# Editing a minibinder against a TetR-family regulator

A helical surface that mixes nonpolar side chains with charged ones poses a chemical problem: a binder must cover the greasy patches without stranding polar groups away from water. The target here, a putative TetR-family transcriptional regulator from Bacillales, presented such a surface to a 91-residue minibinder. All structures and binding effects were computed, not measured.

Target sequence: MTRENIKRTAVRQFNELGYEGVKMAHIAKELGIRKQSLSYHFSTKKDLLMEVYPEIVEEEVAFINDFFESRKHLPAKNLIYDFLKETQVRFHAMPNVAFLQAMSFKAPAEVSDFISAQYLMFLHALKSRVALVFKESDITCPPEKCAIAFITLFDGLNIQLVYENKQSFERSLEISFDIFWRGLKAKT

Starting binder: GVSPAMLRYLLYLASFGVDTDKIARIFEDFFDRSDEIMNRFFYHRLRWRLEQAQEFYASGELTDPGERRNTRFFIRFLKRVIRHLKRRLGL

Backbone model:
């Protein structure tokens, strides 16, 4: 039994039951081990979360770096739009991505400050990469402003993934991206 | 009422200085109806957004007087809605 099997099982249960709904006994039962054996690795679900969540943030930061680097030759509009579409695909396909996003919106007070600090590291990394995309584009809006506006759009769309559904996300993406992009090109 | 998608759009408009007082009232009303978890989420995100806006404004990179004014309106908007959230959360 490895710590990786424990972490994977915990992520799945956190996604299914929410942070408060998960019990260490339920994780142990699913793994076919006694609770005391699980406690040897992680004393509490908070300890488990505090190890798992930063690891997932680190994985997602690596993903965004690779995503933008491998596509840096694409037109800025296509690249930014493709990233937003990829967010939805990964959210539904990858338990760790779902966990990253859902926990950021649904963290109870006990873990809220910790989760927020970790997720904001991810958002800051995304902002930095997106700012570079705008810096190298023909968009006249200052790159930092464009990137901050993009993060606002990104964060809002993820609310719909977590609280609504795929169809709601897809509809909002089409409308919101058009408005966002036109806003960057217009002087207000 | 107001959906999360609508709040996202309204935040985007506020970032250009558009109708910031009206939008602030919509945000405040939404927070009055929201649970503690949702309000804590927005508290953290809007504080981060405020820090980013203040850093950008202070950077000197924003030279257009109209855009500087709009950014000041946005900062005022963020401070107002964050203050409202602090009251709701007992902070």

Each trial made one edit to the working design, the best binder so far, and only predicted improvements were carried forward.

## Trial 1: F41L

Leucine replaced Phe41, which reached from binder helix 3 to target Phe105 and Ile159. The modeled complex suggested essentially unchanged binding. Leu41 kept only the Phe105 contact, so the ring seemed dispensable.

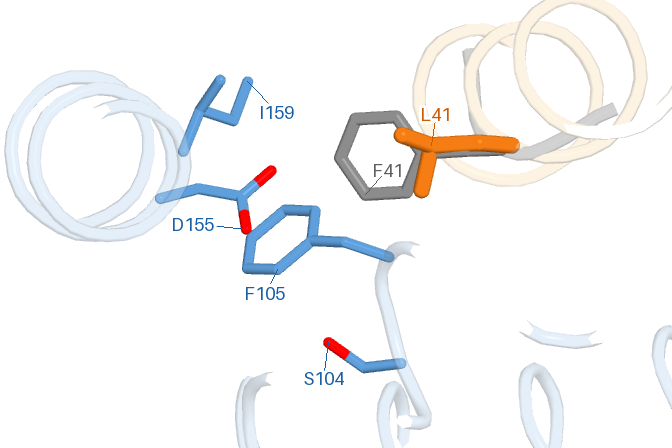
F41L near target Phe105 and Ile159, with the old side chain gray, the new one orange and target residues blue. The close-ups each come from a single predicted structure, whose polar contacts are dashed; only those that persist from model to model count as bonds in the text.

## Trial 2: F42R

Binder Phe42, in helix 3, had no stable target contact. Introducing arginine severely compromised predicted affinity. No reliable bound arrangement emerged, so contacts could not explain the loss; the ring may have supported the binder's own fold.

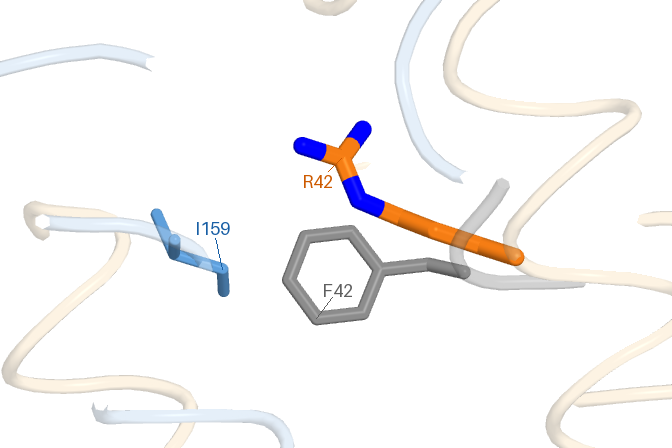
F42R near target Ile159.

## Trial 3: R49Y

Tyrosine replaced helix 3's Arg49, which touched target Ile148 and hydrogen-bonded to Thr152. The predicted interaction benefited greatly, and R49Y entered the working design.

Tyr49 lay against target Ile148, Ile151 and Thr152, hydrogen-bonding to Asp155 and the backbone of Ile151 and Thr152, although binder Phe41 lost target Ile159. A ring tipped with a hydroxyl probably suited this mixed patch by covering nonpolar atoms while satisfying polar ones.

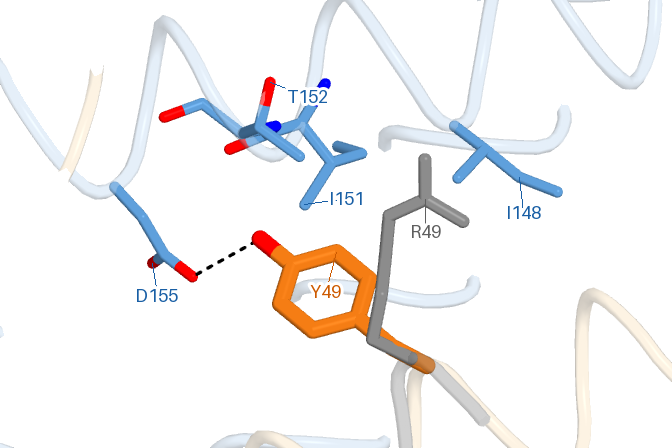
R49Y with target Ile148, Ile151, Thr152 and Asp155.

## Trial 4: Y9F

This edit removed the hydroxyl from helix 1's Tyr9, which touched target Ile179. The variant was predicted to perform on par with the working design. Phe9 made no lasting target contact, suggesting that touching Ile179 contributed little.

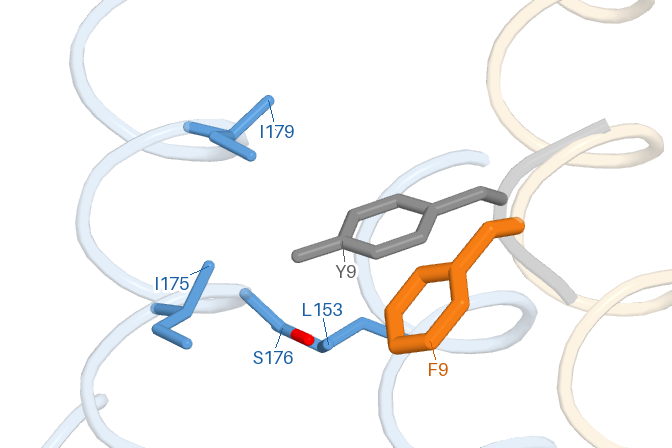
Y9F near target Ser176 and Ile179.

## Trial 5: Q52W

Helix 3's Gln52 rested against target Lys127 and Ile148, hydrogen-bonding to the lysine. With tryptophan there, the binder was expected to grip far more loosely.

Trp52 additionally reached target Leu120 and Ile151 but lacked the hydrogen bond. Binder Trp48 lost target Lys127 and Ile151, and binder Tyr49 lost a backbone hydrogen bond. The bulky ring apparently gained contacts at its neighbors' expense.

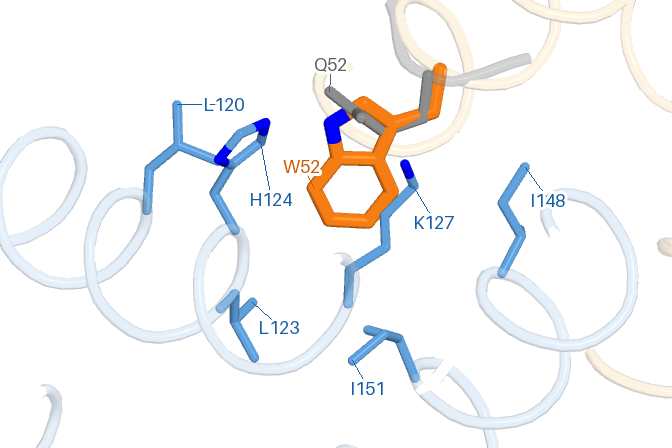
Q52W with target Leu120, Lys127, Ile148 and Ile151.

## Trial 6: I37Q

Glutamine replaced helix 3's Ile37, which covered target Lys106, Ala107 and Pro108. The model suggested looser binding. Gln37 hydrogen-bonded to the backbone of the first two but left Pro108, while binder His44 and Tyr49 each lost a hydrogen bond. The new bonds probably could not repay those losses.

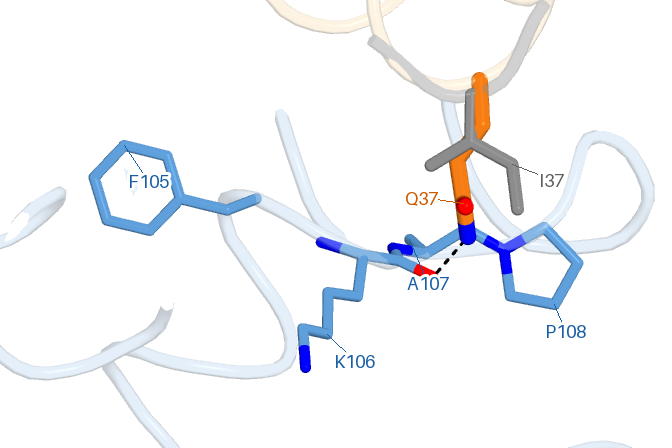
I37Q beside target Lys106, Ala107 and Pro108.

## Trial 7: W48L

Helix 3's Trp48 spanned target Leu120, Leu123, Lys127 and Ile151. Introducing leucine sharply reduced computed affinity. The variant could not be placed reliably on the target; leucine was plausibly too small to bridge this broad patch.

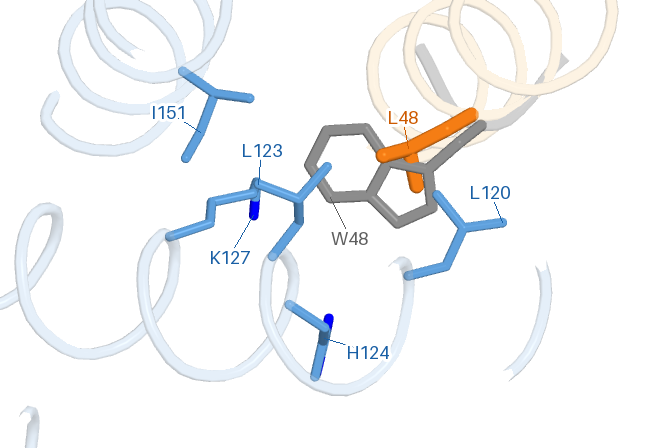
W48L with target Leu120, Leu123, Lys127 and Ile151.

## Trial 8: F41W

Tryptophan replaced binder Phe41, which by then touched target Ser104 and Phe105. The predicted interaction was largely unaffected. Trp41 met target Phe105, Asp155 and Ile159. Since leucine also served, the position appeared to accept hydrophobic side chains of varied size.

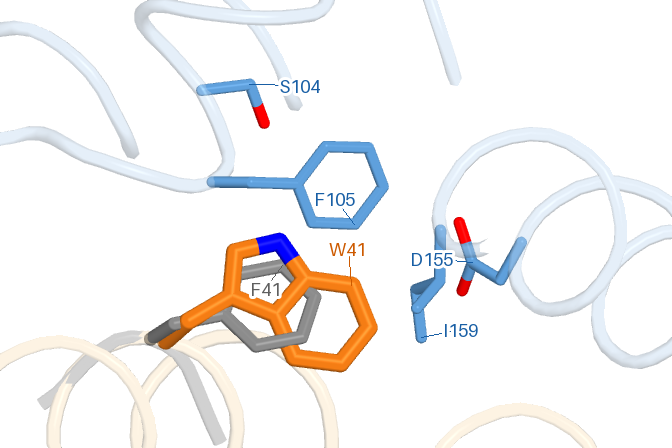
F41W near target Phe105, Asp155 and Ile159.

## Trial 9: E67D

Aspartate replaced helix 4's Glu67, which grazed target Pro142 and Lys145. The variant's predicted performance roughly matched the working design's. Asp67 touched Pro142 and formed salt bridges with target Lys145 and Lys187, but competition from water may have limited their value.

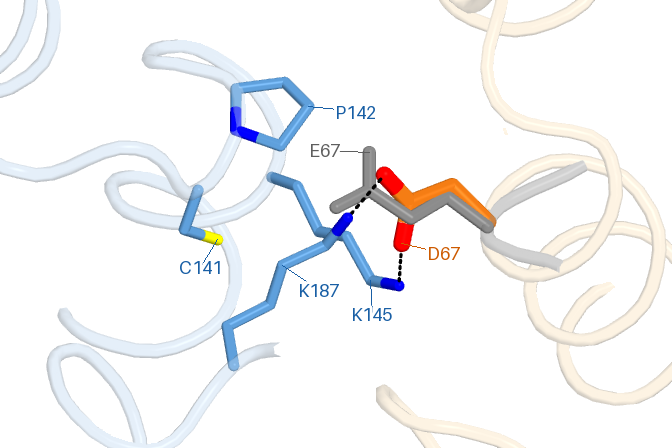
E67D with target Pro142, Lys145 and Lys187.

## Trial 10: R45T

Helix 3's Arg45 lay along target Tyr119 and Leu123 and formed a salt bridge with Asp155. Once it became threonine, the predicted grip was far looser. Thr45 held no stable target contact, and binder Phe56 lost target Lys145. Threonine presumably lacked both the reach and the charge for this site.

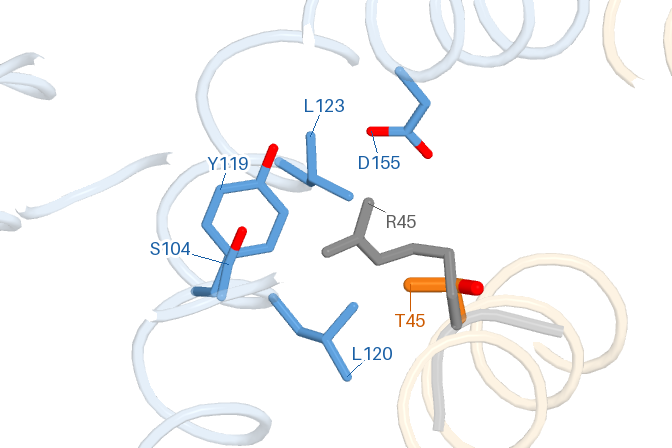
R45T near target Tyr119, Leu123 and Asp155.

## Trial 11: Y49H

Histidine replaced binder Tyr49, which engaged target Ile148, Ile151, Thr152 and Asp155. The modeled complex indicated weaker binding. His49 only brushed the first three, without tyrosine's hydrogen bonds. Aromatic character alone seemed insufficient without the length and hydroxyl.

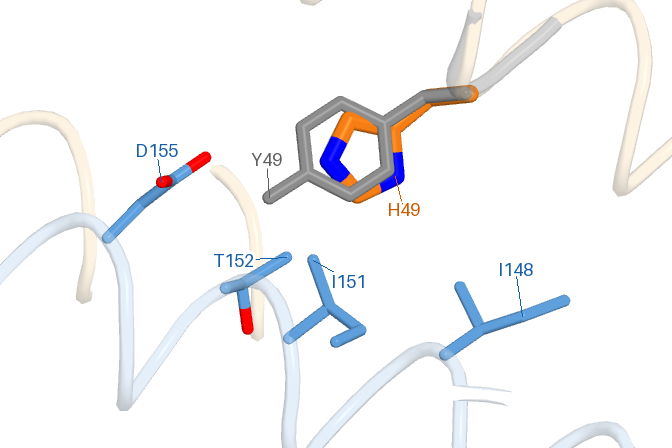
Y49H with target Ile148, Ile151, Thr152 and Asp155.

## Trial 12: S15W

Helix 1's Ser15 scarcely reached target Lys145 and Ala149. Introducing tryptophan improved predicted affinity, and S15W joined the working design.

Trp15 settled against target Lys145, Ile148 and Ala149 and hydrogen-bonded to the Lys145 backbone, although binder Phe41 lost target Ser104. The indole likely filled space that serine had left empty, while supplying a hydrogen-bond donor.

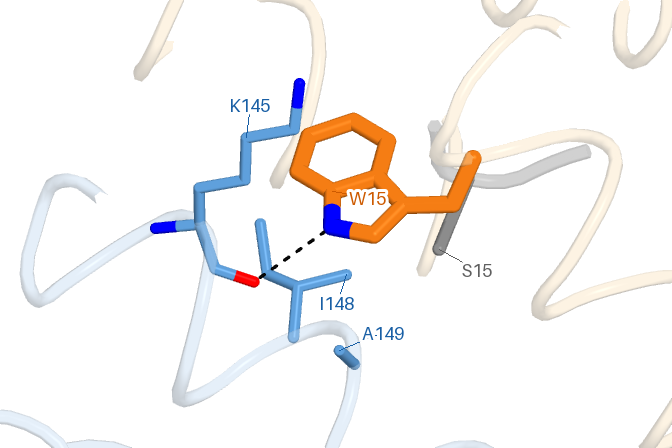
S15W beside target Lys145, Ile148 and Ala149.

## Trial 13: Y12N

Asparagine replaced helix 1's Tyr12, which contacted target Ala149 and Phe180 and hydrogen-bonded to the latter's backbone. The computed interaction suffered. Asn12 traded those contacts for a hydrogen bond to target Thr152, whose backbone bond with binder Tyr49 disappeared. One polar contact was probably a poor substitute for the ring's packing.

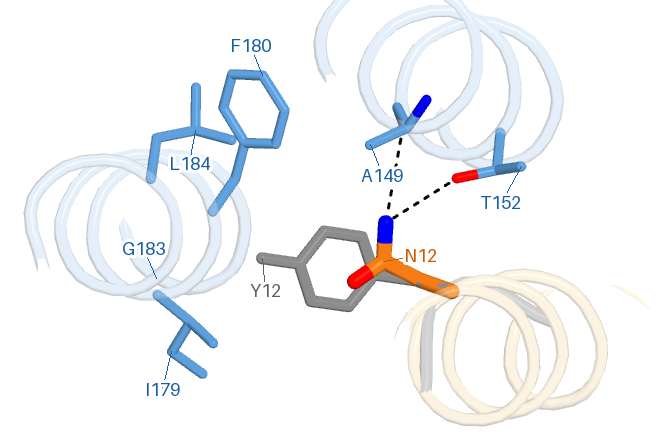
Y12N with target Ala149, Thr152 and Phe180.

## Trial 14: L11E

Glutamate replaced helix 1's Leu11, which leaned on target Thr152. The variant was predicted to do about as well as the working design. Glu11 kept that contact while others shifted nearby; its methylene groups perhaps stood in for leucine.

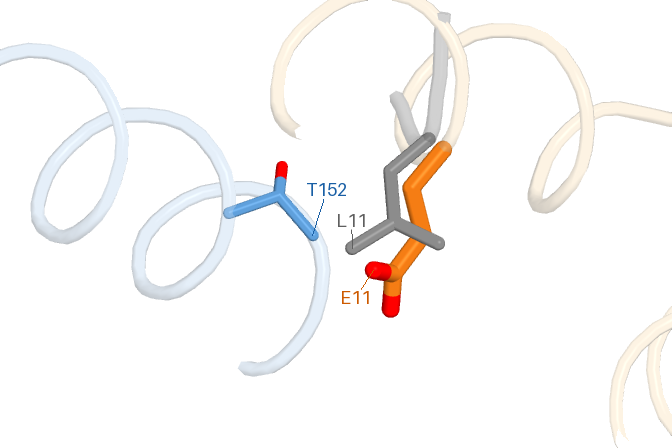
L11E beside target Thr152.

## Trial 15: L62Y

Leu62, in a binder loop, skimmed target Pro142. With tyrosine there, the binder was expected to grip about as tightly as before. Tyr62 found no steady partner, while binder Thr63 met Pro142, suggesting that position 62 was peripheral.

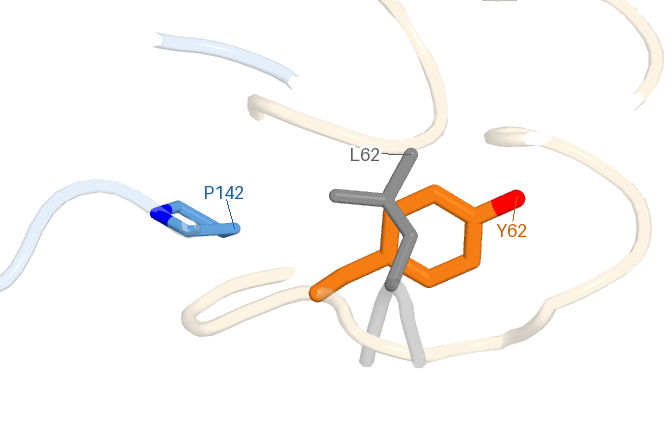
L62Y near target Pro142.

## Trial 16: W48Y

Tyrosine replaced binder Trp48 over target Leu120, Leu123, Lys127 and Ile151. The model pointed to looser binding.

Tyr48 gained a hydrogen bond to target His124 but lost Lys127, and binder Tyr49 lost its contact with target Ile148 and its bond to the Thr152 backbone. Together with W48L, this suggested that a smaller ring only partly replaced the broad indole.

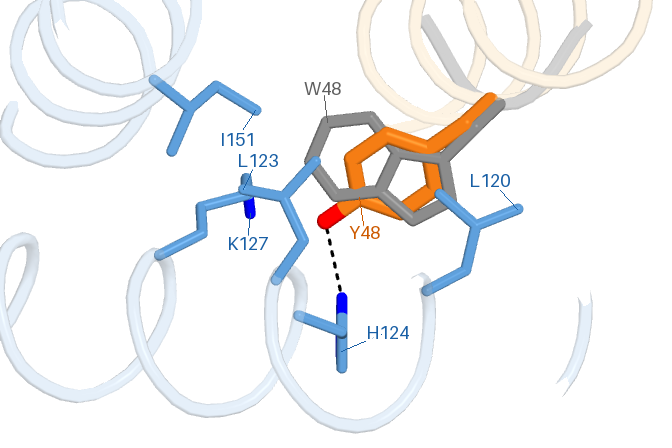
W48Y with target Leu120, His124, Lys127 and Ile151.

## Trial 17: R8F

Helix 1's Arg8 touched target Gly156 and hydrogen-bonded to its backbone, as well as to Gln160 and Ser176. Introducing phenylalanine raised predicted affinity, and R8F was carried forward.

Phe8 rested on target Asp155, Gly156 and Ile159. Binder Tyr9 took up a hydrogen bond to target Gln160, and binder Met38 reached target Ile159. Glycine leaves a shallow hollow on a helix, which a flat ring probably covered better than flexible arginine.

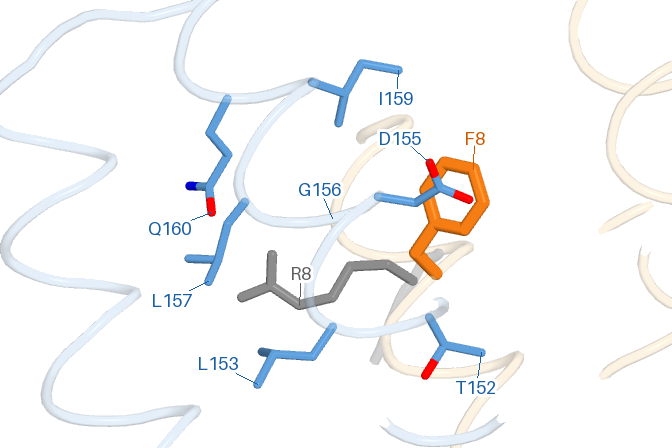
R8F with target Asp155, Gly156, Ile159 and Gln160.

## Trial 18: F16Y

This edit added a hydroxyl to helix 1's Phe16, which contacted target Lys145 and Ala149. The modeled interaction was essentially unaffected. Tyr16 kept both contacts, and its hydroxyl apparently added nothing.

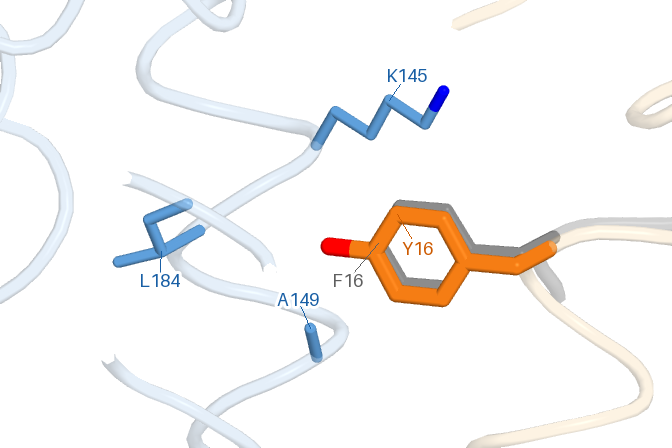
F16Y beside target Lys145 and Ala149.

## The design with R8F, S15W and R49Y

The best design carried these three edits and was predicted to bind far better than the start, with a confidently modeled interface.

Final binder: GVSPAMLFYLLYLAWFGVDTDKIARIFEDFFDRSDEIMNRFFYHRLRWYLEQAQEFYASGELTDPGERRNTRFFIRFLKRVIRHLKRRLGL

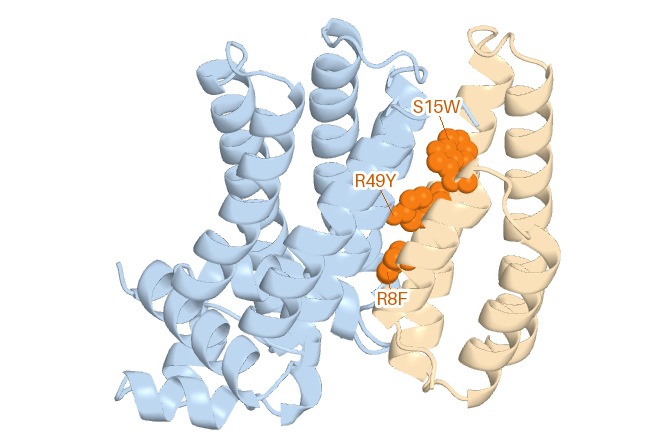
The final complex, with the target pale blue, the binder pale orange and the changed side chains as orange spheres.

## What this target wants from a binder

The predictions favored an interface carried by binder helices 1 and 3. Helix 1 did best with aromatic side chains: Phe8 over target Gly156, Tyr12 against target Phe180, and Trp15 beside target Lys145 and Ile148. Helix 3 favored nonpolar Ile37, long and cationic Arg45 paired with target Asp155, broad Trp48, and Tyr49 for both packing and hydrogen bonding. Gln52 suited target Lys127 better than tryptophan did.

Binder positions 9, 11, 16, 41, 62 and 67 tolerated the edits tried. The predictions disfavored shrinking the side chains at 12, 45, 48 or 49, adding bulk at 52, and replacing Phe42 with a charged residue. New hydrogen bonds were favored when they came with added packing, and disfavored when they displaced it.